Notebook: redesigning a minibinder against a bZIP domain

The target was a BZIP domain-containing protein from Protostomia, and the binder was an 80-residue minibinder.

Target sequence: MDKGSCKGERKESGKRGRKPGRKVSTEKIDMKAKLAERSRQSARECRARKKLRYQYLEELVTDREKAVIELRRELEKLHNWALEVEAGRCPDGLQELLEELGAMKQE
Starting binder sequence: MKSAFERLYEAFYDSMDEQIEEFEESPRPDAAEFVRKFRRVFDILVLLMGLYANGEDPDALELLAELAERAKREIEELLQ

This is the structural model for those sequences.
């Protein structure tokens, strides 16, 4: 199947359908086709960049939501530990974290 | 009647809870940076709690409270 031929499904009025040699009009038509493809490629690249920006923004929102949930949970844990300490108990999780932070080491 | 220790923790708890709300409602700062600074305050308060629970020196408790307050102000600056 000869694609690129001026003959086919859709032809502009005035195209001859012959395979021209090295006429200037043939080179002009070829140049227009290359410019049109470059324009379509540029549009595809623009849409791809926009999609990546939306995906990045969506990840930022998700990260913030996860941070809020995590920090609220940790803050609630701190509150419960404070209540236990005030009651004269030392929570098991508190002792473990203190060992990780090195607060139980003596100089 | 609430102890001095309990009043201190309640004040920090309320402030930190408010900072989480401010972060949640603001497009800034970056989540990772907020979490890092928030955890510094959290870790200092854990150390303070451990010292209090073990009956440690009041001067050490006061120093840790001052460090926690400075770390909290860094978060306030970050949220602005």
């Amino acid at each position: 199947m000869d694609k690129g031929s001026c003959k086919g499904e859709r032809k502009e009025s005035g195209k001859r359908g012959r395979k021209p040699g090295r006429k200037v009009s043939t080179e002009k038509i070829d140049m227009k086709a290359k410019l049109a493809e470059r324009s379509r490629q540029s549009a595809r690249e623009c849409r791809a960049r926009k999609k990546l920006r939306y995906q990045y923004l969506e990840e930022l929102v998700t990260d913030r939501e996860k941070a809020v949930i995590e920090l609220r949970r940790e803050l609630e844990k701190l509150h419960n530990w404070a209540l236990e300490v005030e009651a004269g108990r030392c929570p098991d999780g508190l002792q473990e974290l203190l060992e990780e932070l090195g607060a139980m080491k003596q100089e | 009647m609430k102890s001095a220790f309990e009043r201190l923790y309640e004040a920090f708890y309320d402030s930190m809870d408010e900072q989480i709300e401010e972060f949640e409602e603001s497009p800034r700062p970056d989540a990772a940076e907020f979490v890092r600074k928030f955890r510094r305050v959290f870790d200092i308060l854990v150390l303070l709690m451990g010292l209090y629970a073990n009956g440690e020196d009041p001067d050490a408790l006061e120093l840790l409270a001052e460090l926690a307050e400075r770390a909290k102000r860094e978060i306030e600056e970050l949220l602005q």

Proteins of the bZIP family typically pair through long helices and grip DNA with a basic stretch. The site lay on target helices, from R64 to L101. Much of it was greasy: A67, V68, L71, L75, L78, W81, A82, V85, L94, L97, L98 and L101. Charge sat around that surface, with R64 and R72 positive and E74 and E86 negative.

The starting binder covered this site with two helices and the loop between them. From helix 1, I20 lay against V68, L71 and R72, while E24 formed a salt bridge with R72. From helix 2, F38 met L71, and M49 reached L78, W81, A82, V85 and L94. Structures and binding effects alike were computed, not measured: each call came from a structure prediction model's view of the interface.

Each mutant below was compared with the baseline, meaning the best design up to that point.

1. The first mutant carried one swap, P27D, in the loop between helices 1 and 2. Summary for P27D: a neutral change, as predicted. P27 had made only slight contact with the target's R64, and D27 did no more. An acid near an arginine could in principle attract it, but no salt bridge appeared. The M49 contact with V85 was lost, without a clear effect on the ranking. The baseline stayed as it was.

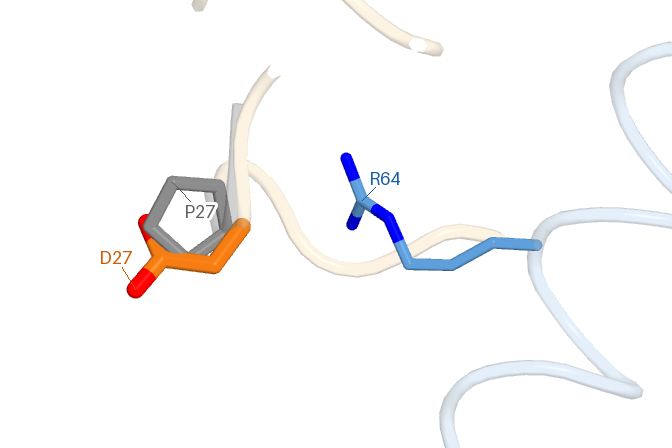
Close-up of P27D, with the old side chain in gray, the new one in orange and the target's R64 in blue. Each close-up shows one of several predicted models, with close polar atoms joined by dashes; the description keeps to bonds found in a majority of the models.

2. This mutant paired two swaps, I20L in helix 1 and M49R in helix 2. The I20L, M49R variant was built from the running best. Toward the target, it was predicted to be much the weaker binder. I20 had packed against V68, L71 and R72, and M49 against L78, W81, A82, V85 and L94. The model could not place the new complex reliably, so the new contacts could not be read. Putting a charged arginine among those greasy residues probably hurt, but the pair was tested together and the blame could not be divided. The baseline was kept.

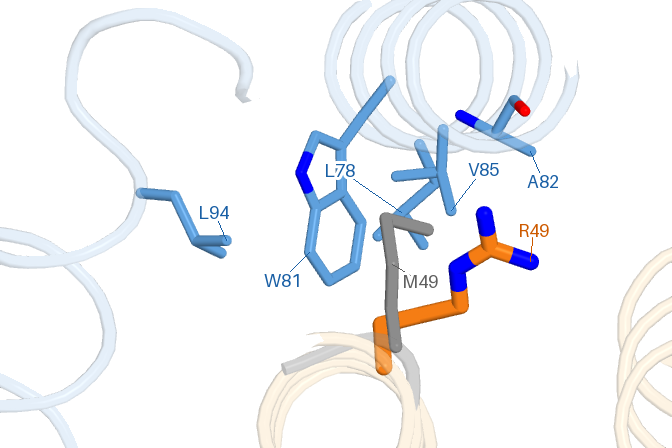
Close-up of M49R, with the target's L78, W81, A82, V85 and L94.

3. The swap here was A31Y, near the start of helix 2. The short version for A31Y: likely worse binding. A31 had sat against the target's D63 and R64, and Y31 still touched both. The losses were next door: P29 no longer made its backbone H-bond to R64, and V35 came away from A67. The much larger tyrosine may have crowded this end of the helix. The baseline was unchanged.

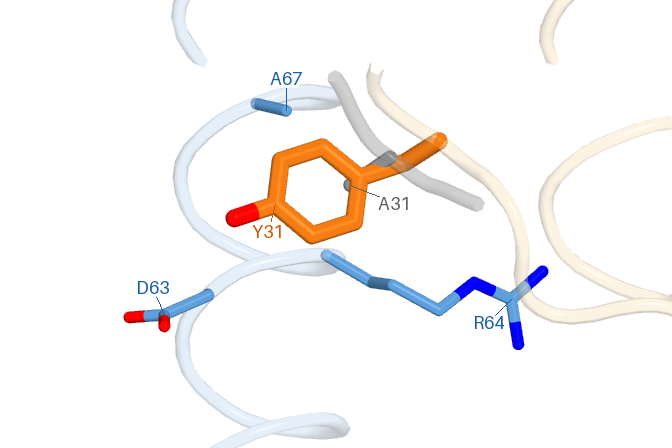
Close-up of A31Y, with the target's D63, R64 and A67.

4. Two swaps in helix 2 were made together, L47W and G50Y. Summary for L47W, G50Y: a predicted neutral change. L47 had packed on L101 and A103, whereas W47 moved to L98. G50 had hardly met L98, and Y50 now packed on both L98 and C90. Elsewhere, Y9 gained an H-bond to H79 and V46 gained W81, but V46 lost L101 and M49 lost V85. The added aromatic contacts were perhaps offset by those losses. The baseline did not move.

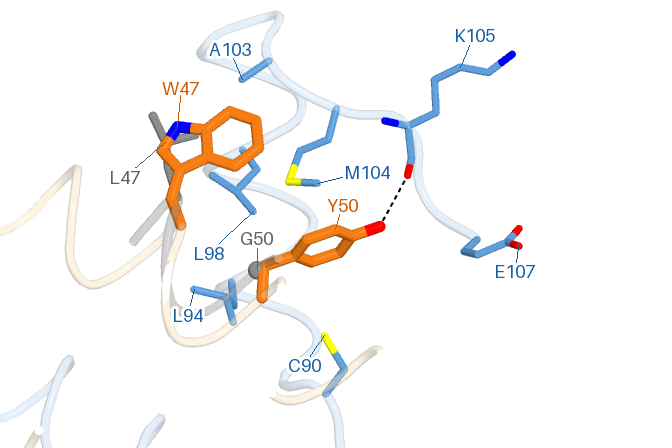
Close-up of L47W and G50Y, with target residues including C90, L94, L98 and A103.

5. This mutant had a single swap, F42M, in the middle of helix 2. The F42M variant was built from the running best. Toward the target, it was predicted to be the stronger binder. F42 had packed on E74 and L78; M42 kept both and added L75. Methionine is nonpolar like phenylalanine but slimmer and more flexible, which may have suited this leucine-lined stretch. F42M was carried forward into the new baseline.

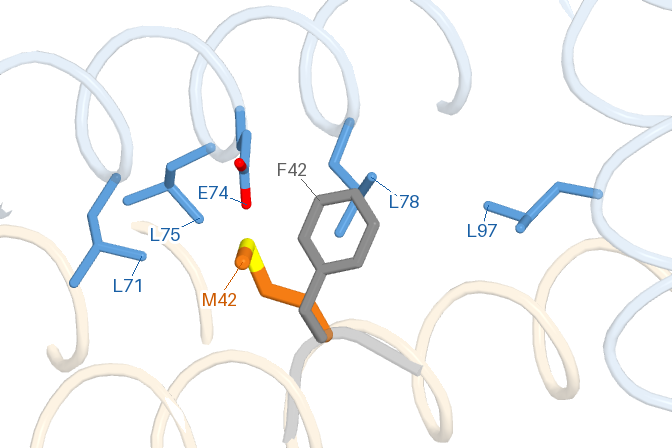
Close-up of F42M, with the target's L71, E74, L75, L78 and L97.

6. The swap was I20E, in helix 1. The short version for I20E: likely much worse binding. I20 had packed on V68, L71 and R72. With E20, the model found no placement it could trust, so any replacement contacts stayed unknown. Although R72 could have attracted an acid, the likely problem was a negative charge set against V68 and L71, which offer it nothing. The baseline kept I20.

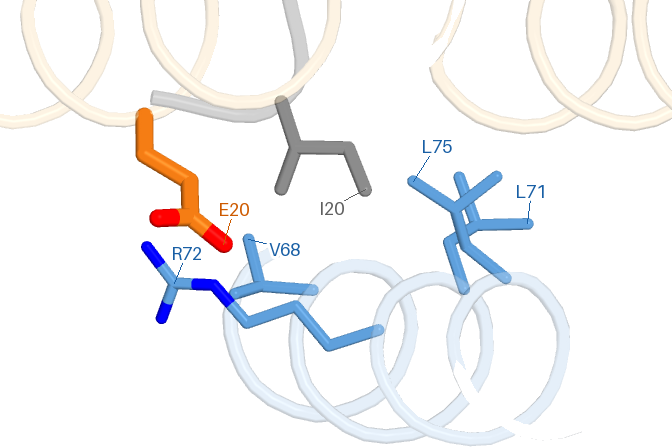
Close-up of I20E, the variant laid onto the earlier design's pose, with the target's V68, L71, R72 and L75.

7. Next came Y13F, in helix 1. Summary for Y13F: a neutral change by prediction. Y13 had packed on L75 and H79, and F13 packed on the same two residues. The swap removed only a hydroxyl and left the ring, so that hydroxyl probably contributed little here. The baseline kept Y13.

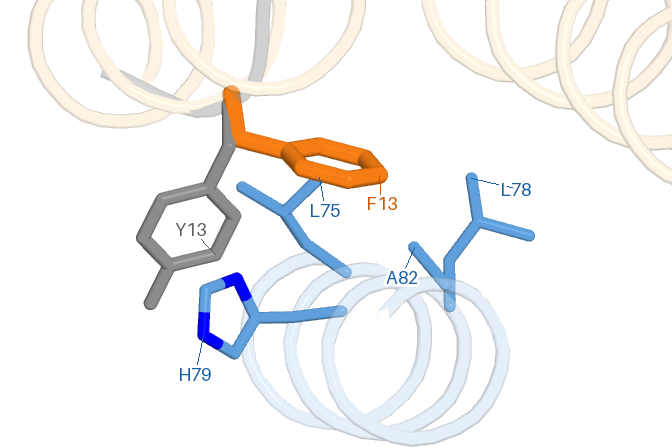
Close-up of Y13F, the old binder laid onto the new pose, with the target's L75, L78, H79 and A82.

8. The same position was then given a smaller side chain, Y13V. The Y13V variant was built from the running best. Toward the target, it was predicted to be the stronger binder. V13 still packed on L75 and H79, despite having no ring. Nearby, Y9 lost its H-bonds to the backbone of L78 and H79, along with its packing on H79. Those losses would not suggest a gain, so the contacts did not explain the result; a compact nonpolar side chain was at least compatible with the spot. Y13V joined F42M in the baseline.

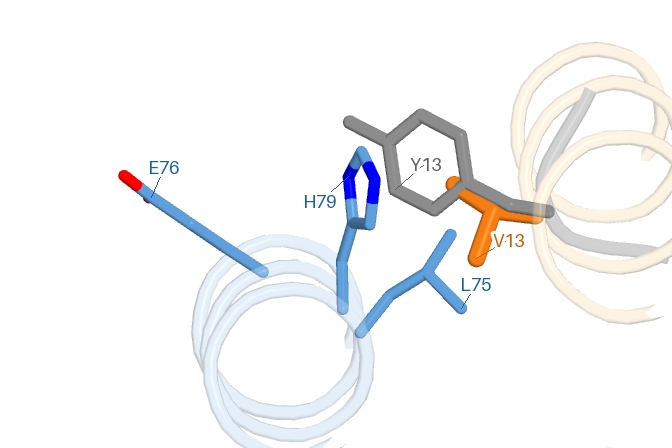
Close-up of Y13V, with the target's L75, E76 and H79.

9. This mutant combined E21R in helix 1 with F38H in helix 2. The short version for E21R, F38H: likely much worse binding. E21 had made only slight contact with R72, while F38 had packed on L71. No dependable placement came back for the new complex. Two features could have hurt: a positive charge brought near R72, and a more polar ring facing a leucine. The test did not separate them. The baseline stood.

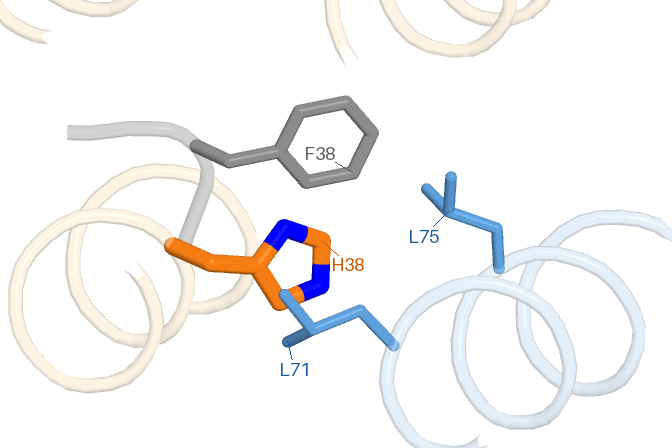
Close-up of F38H, with the target's L71 and L75.

10. Two swaps went in together, F23M in helix 1 and V35F in helix 2. Summary for F23M, V35F: a predicted setback, and a large one. F23 had packed on R64 and V68 and made a backbone H-bond to R64; V35 had packed on A67 and L71. The model settled on no reliable pose afterwards. Both swaps kept a nonpolar side chain, so a change of size or shape may have mattered more than polarity, but neither could be singled out. The baseline was retained.

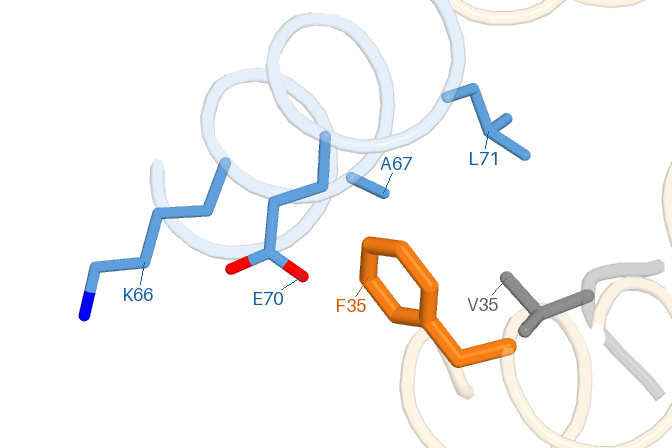
Close-up of V35F, with the target's K66, A67, E70 and L71.

11. This mutant carried P29V, in the loop before helix 2, and L64H, in helix 3. The P29V, L64H variant was built from the running best. Toward the target, it was predicted to be the stronger binder. Position 29 made a backbone H-bond to R64 both before and after, and position 64 had no steady target contact in either design. The contacts therefore did not explain the gain, nor show which swap brought it. Both were carried forward.

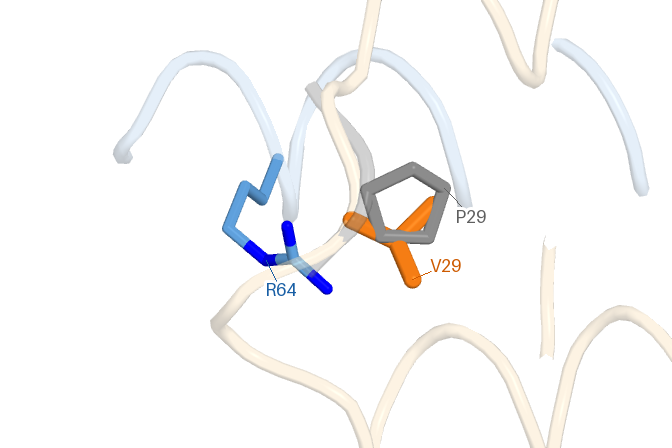
Close-up of P29V, the old binder laid onto the new pose, with the target's R64.

12. Two helix 2 swaps were paired, L47T and A53I. The short version for L47T, A53I: likely no change. L47 had packed on L101, while T47 only grazed L98 and L101. A53 had grazed V85, and the larger I53 packed on it. F5 also gained V85 and F38 gained L75, though M49 lost L78. Greasy contact given up at one end may have been balanced by contact won at the other. The baseline was not altered.

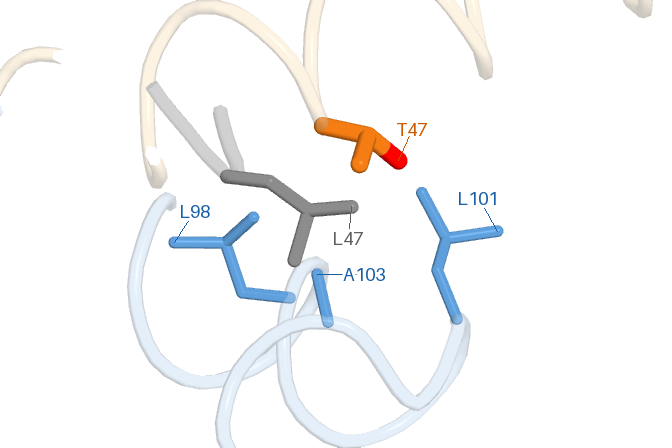
Close-up of L47T, with the target's L98, L101 and A103.

13. L47 was changed again, this time alone, as L47E. Summary for L47E: a neutral change, by prediction. In place of its packing on L101, position 47 formed a salt bridge with the target's K105, a sensible match of opposite charges. F5 gained V85, E6 gained E86 and F38 gained L75, while M42 lost L78. The new charge pair perhaps did no more than replace the lost greasy contact. The baseline kept L47.

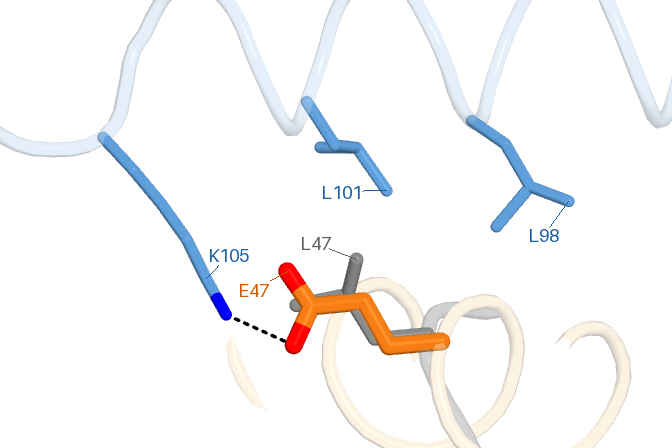
Close-up of L47E, with the target's L98, L101 and K105.

14. The swap was I20W, in helix 1. The I20W variant was built from the running best. Toward the target, it was predicted to be much the weaker binder. I20 had packed on V68, L71 and R72, and with W20 the model lost any confident placement. Tryptophan is largely nonpolar, so its bulk was the likelier trouble. The baseline kept I20.

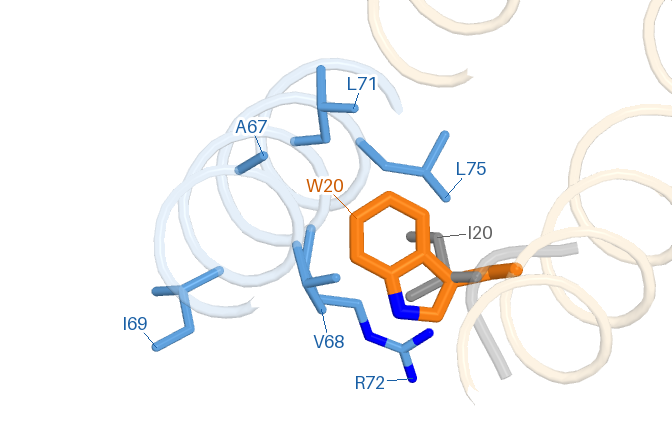
Close-up of I20W, with target residues including A67, V68, L71 and R72.

15. Here R39Q removed a positive charge from helix 2. The short version for R39Q: likely better binding. R39 had formed salt bridges with E70 and E74; Q39, polar but uncharged, only brushed L71. Elsewhere, F5 gained packing on V85 and E86, and E6 gained packing on E86. Losing salt bridges would not by itself predict a gain, and whether the new contacts near E86 accounted for it was unclear. R39Q entered the baseline.

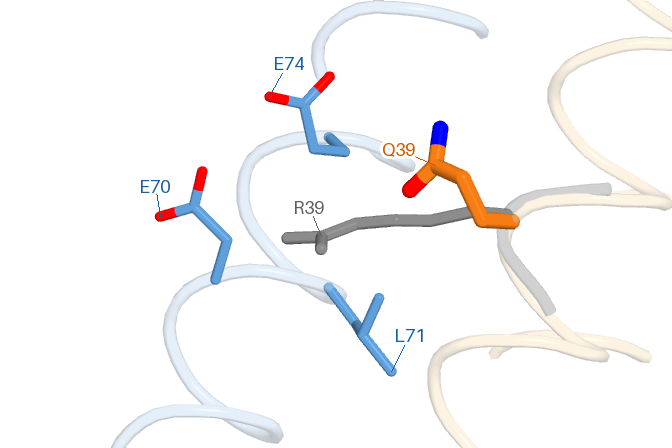
Close-up of R39Q, with the target's E70, L71 and E74.

16. The swap was Y52V, late in helix 2. Summary for Y52V: a setback, predicted to be large. Y52 had packed on V85 and E86 and also made an H-bond to E86. V52 kept only V85. A53 picked up V85, but F38 and M42 both lost L75. Valine has neither the ring nor the hydroxyl, so it probably could not replace what tyrosine did at E86. The baseline kept Y52.

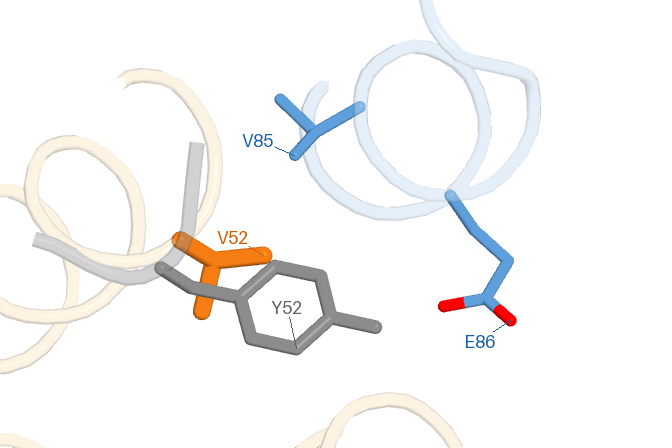
Close-up of Y52V, with the target's V85 and E86.

17. The same residue was swapped for an acid, Y52E. The Y52E variant was built from the running best. Toward the target, it was predicted to be the weaker binder. E52 packed on V85 but lost both the packing and the H-bond at E86. A53 again gained V85; F38 and M42 lost L75, and L45 lost L78. As with valine, the missing tyrosine contacts at E86 were the likeliest cause. The baseline was left alone.

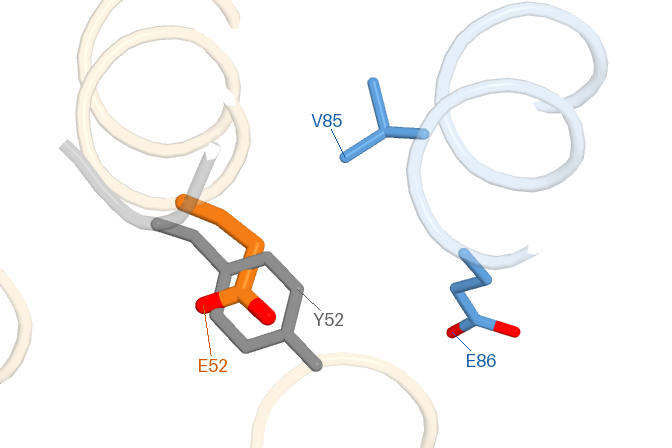
Close-up of Y52E, with the target's V85 and E86.

18. This mutant carried L45F, in helix 2. The short version for L45F: likely much worse binding. Both L45 and F45 packed on L78, so the direct contact survived. The surroundings shifted: Y9 left L78 for H79 and L83, F38 lost L75, and M49 lost V85. The bulkier ring may have pushed its neighbors out of place. The baseline kept L45.

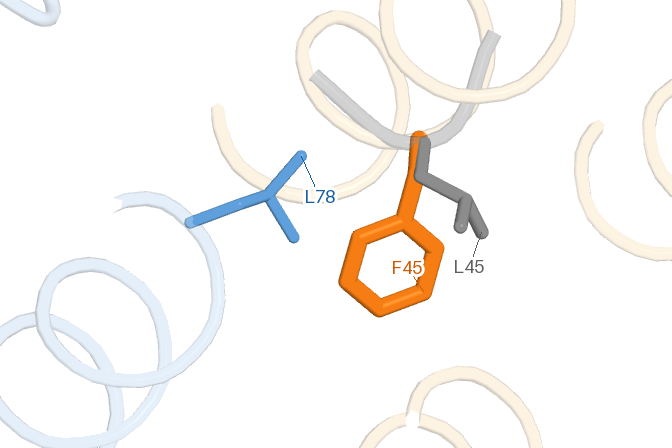
Close-up of L45F, with the target's L78.

19. The last swap was F38I, in helix 2. Summary for F38I: a setback, according to the prediction. F38 had packed on L71 and L75, and I38 held only L71. E6 and Y52 also lost their packing on E86. Isoleucine is greasy but smaller and has no ring, so it probably covered the two leucines less well. The baseline kept F38.

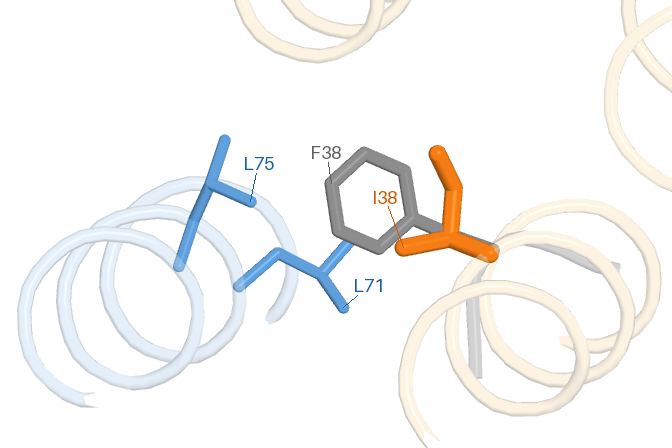
Close-up of F38I, with the target's L71 and L75.

The best design overall was therefore the baseline reached with R39Q. It carried Y13V, P29V, R39Q, F42M and L64H, and was predicted to bind far better than the starting design, with a confidently modelled interface.

Final binder sequence: MKSAFERLYEAFVDSMDEQIEEFEESPRVDAAEFVRKFQRVMDILVLLMGLYANGEDPDALELHAELAERAKREIEELLQ

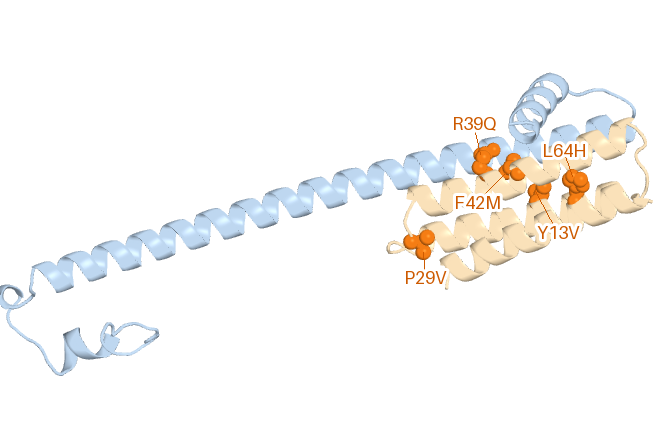
The whole final complex, with the target in pale blue, the binder in pale orange and the side chains that differ from the start as orange spheres.

What this target wants from a binder, as far as the predictions go, is a well-fitted greasy face with polar contacts at its edges. Position 20 carried much of the interface: the predictions favored keeping isoleucine against V68, L71 and R72, since both glutamate and tryptophan did badly alone, and leucine failed in a pair that left its own effect unknown. Position 38 favored phenylalanine across L71 and L75. Position 45 favored leucine over a larger ring at L78, and position 42 favored methionine over phenylalanine beside E74, L75 and L78. At position 13, valine was preferred to either aromatic residue tried.

Position 52 favored tyrosine, which could pack on V85 and E86 and also H-bond to E86. Position 31 favored a small alanine near R64. M49 touched many greasy target residues, so a charge there looks risky, though arginine was tested only alongside another swap. The same caution covers F23 and V35, which were changed together.

Some positions were forgiving. Position 47 accepted glutamate alone, and tryptophan or threonine in pairs, with no predicted change; P27D was also neutral. R39's salt bridges were not needed, because glutamine was predicted to do better. The gain from P29V and L64H belongs to the pair. The predictions therefore favor protecting the fit of the greasy core, avoiding charge or excess bulk at position 20, and not assuming that an added salt bridge or a larger side chain will help.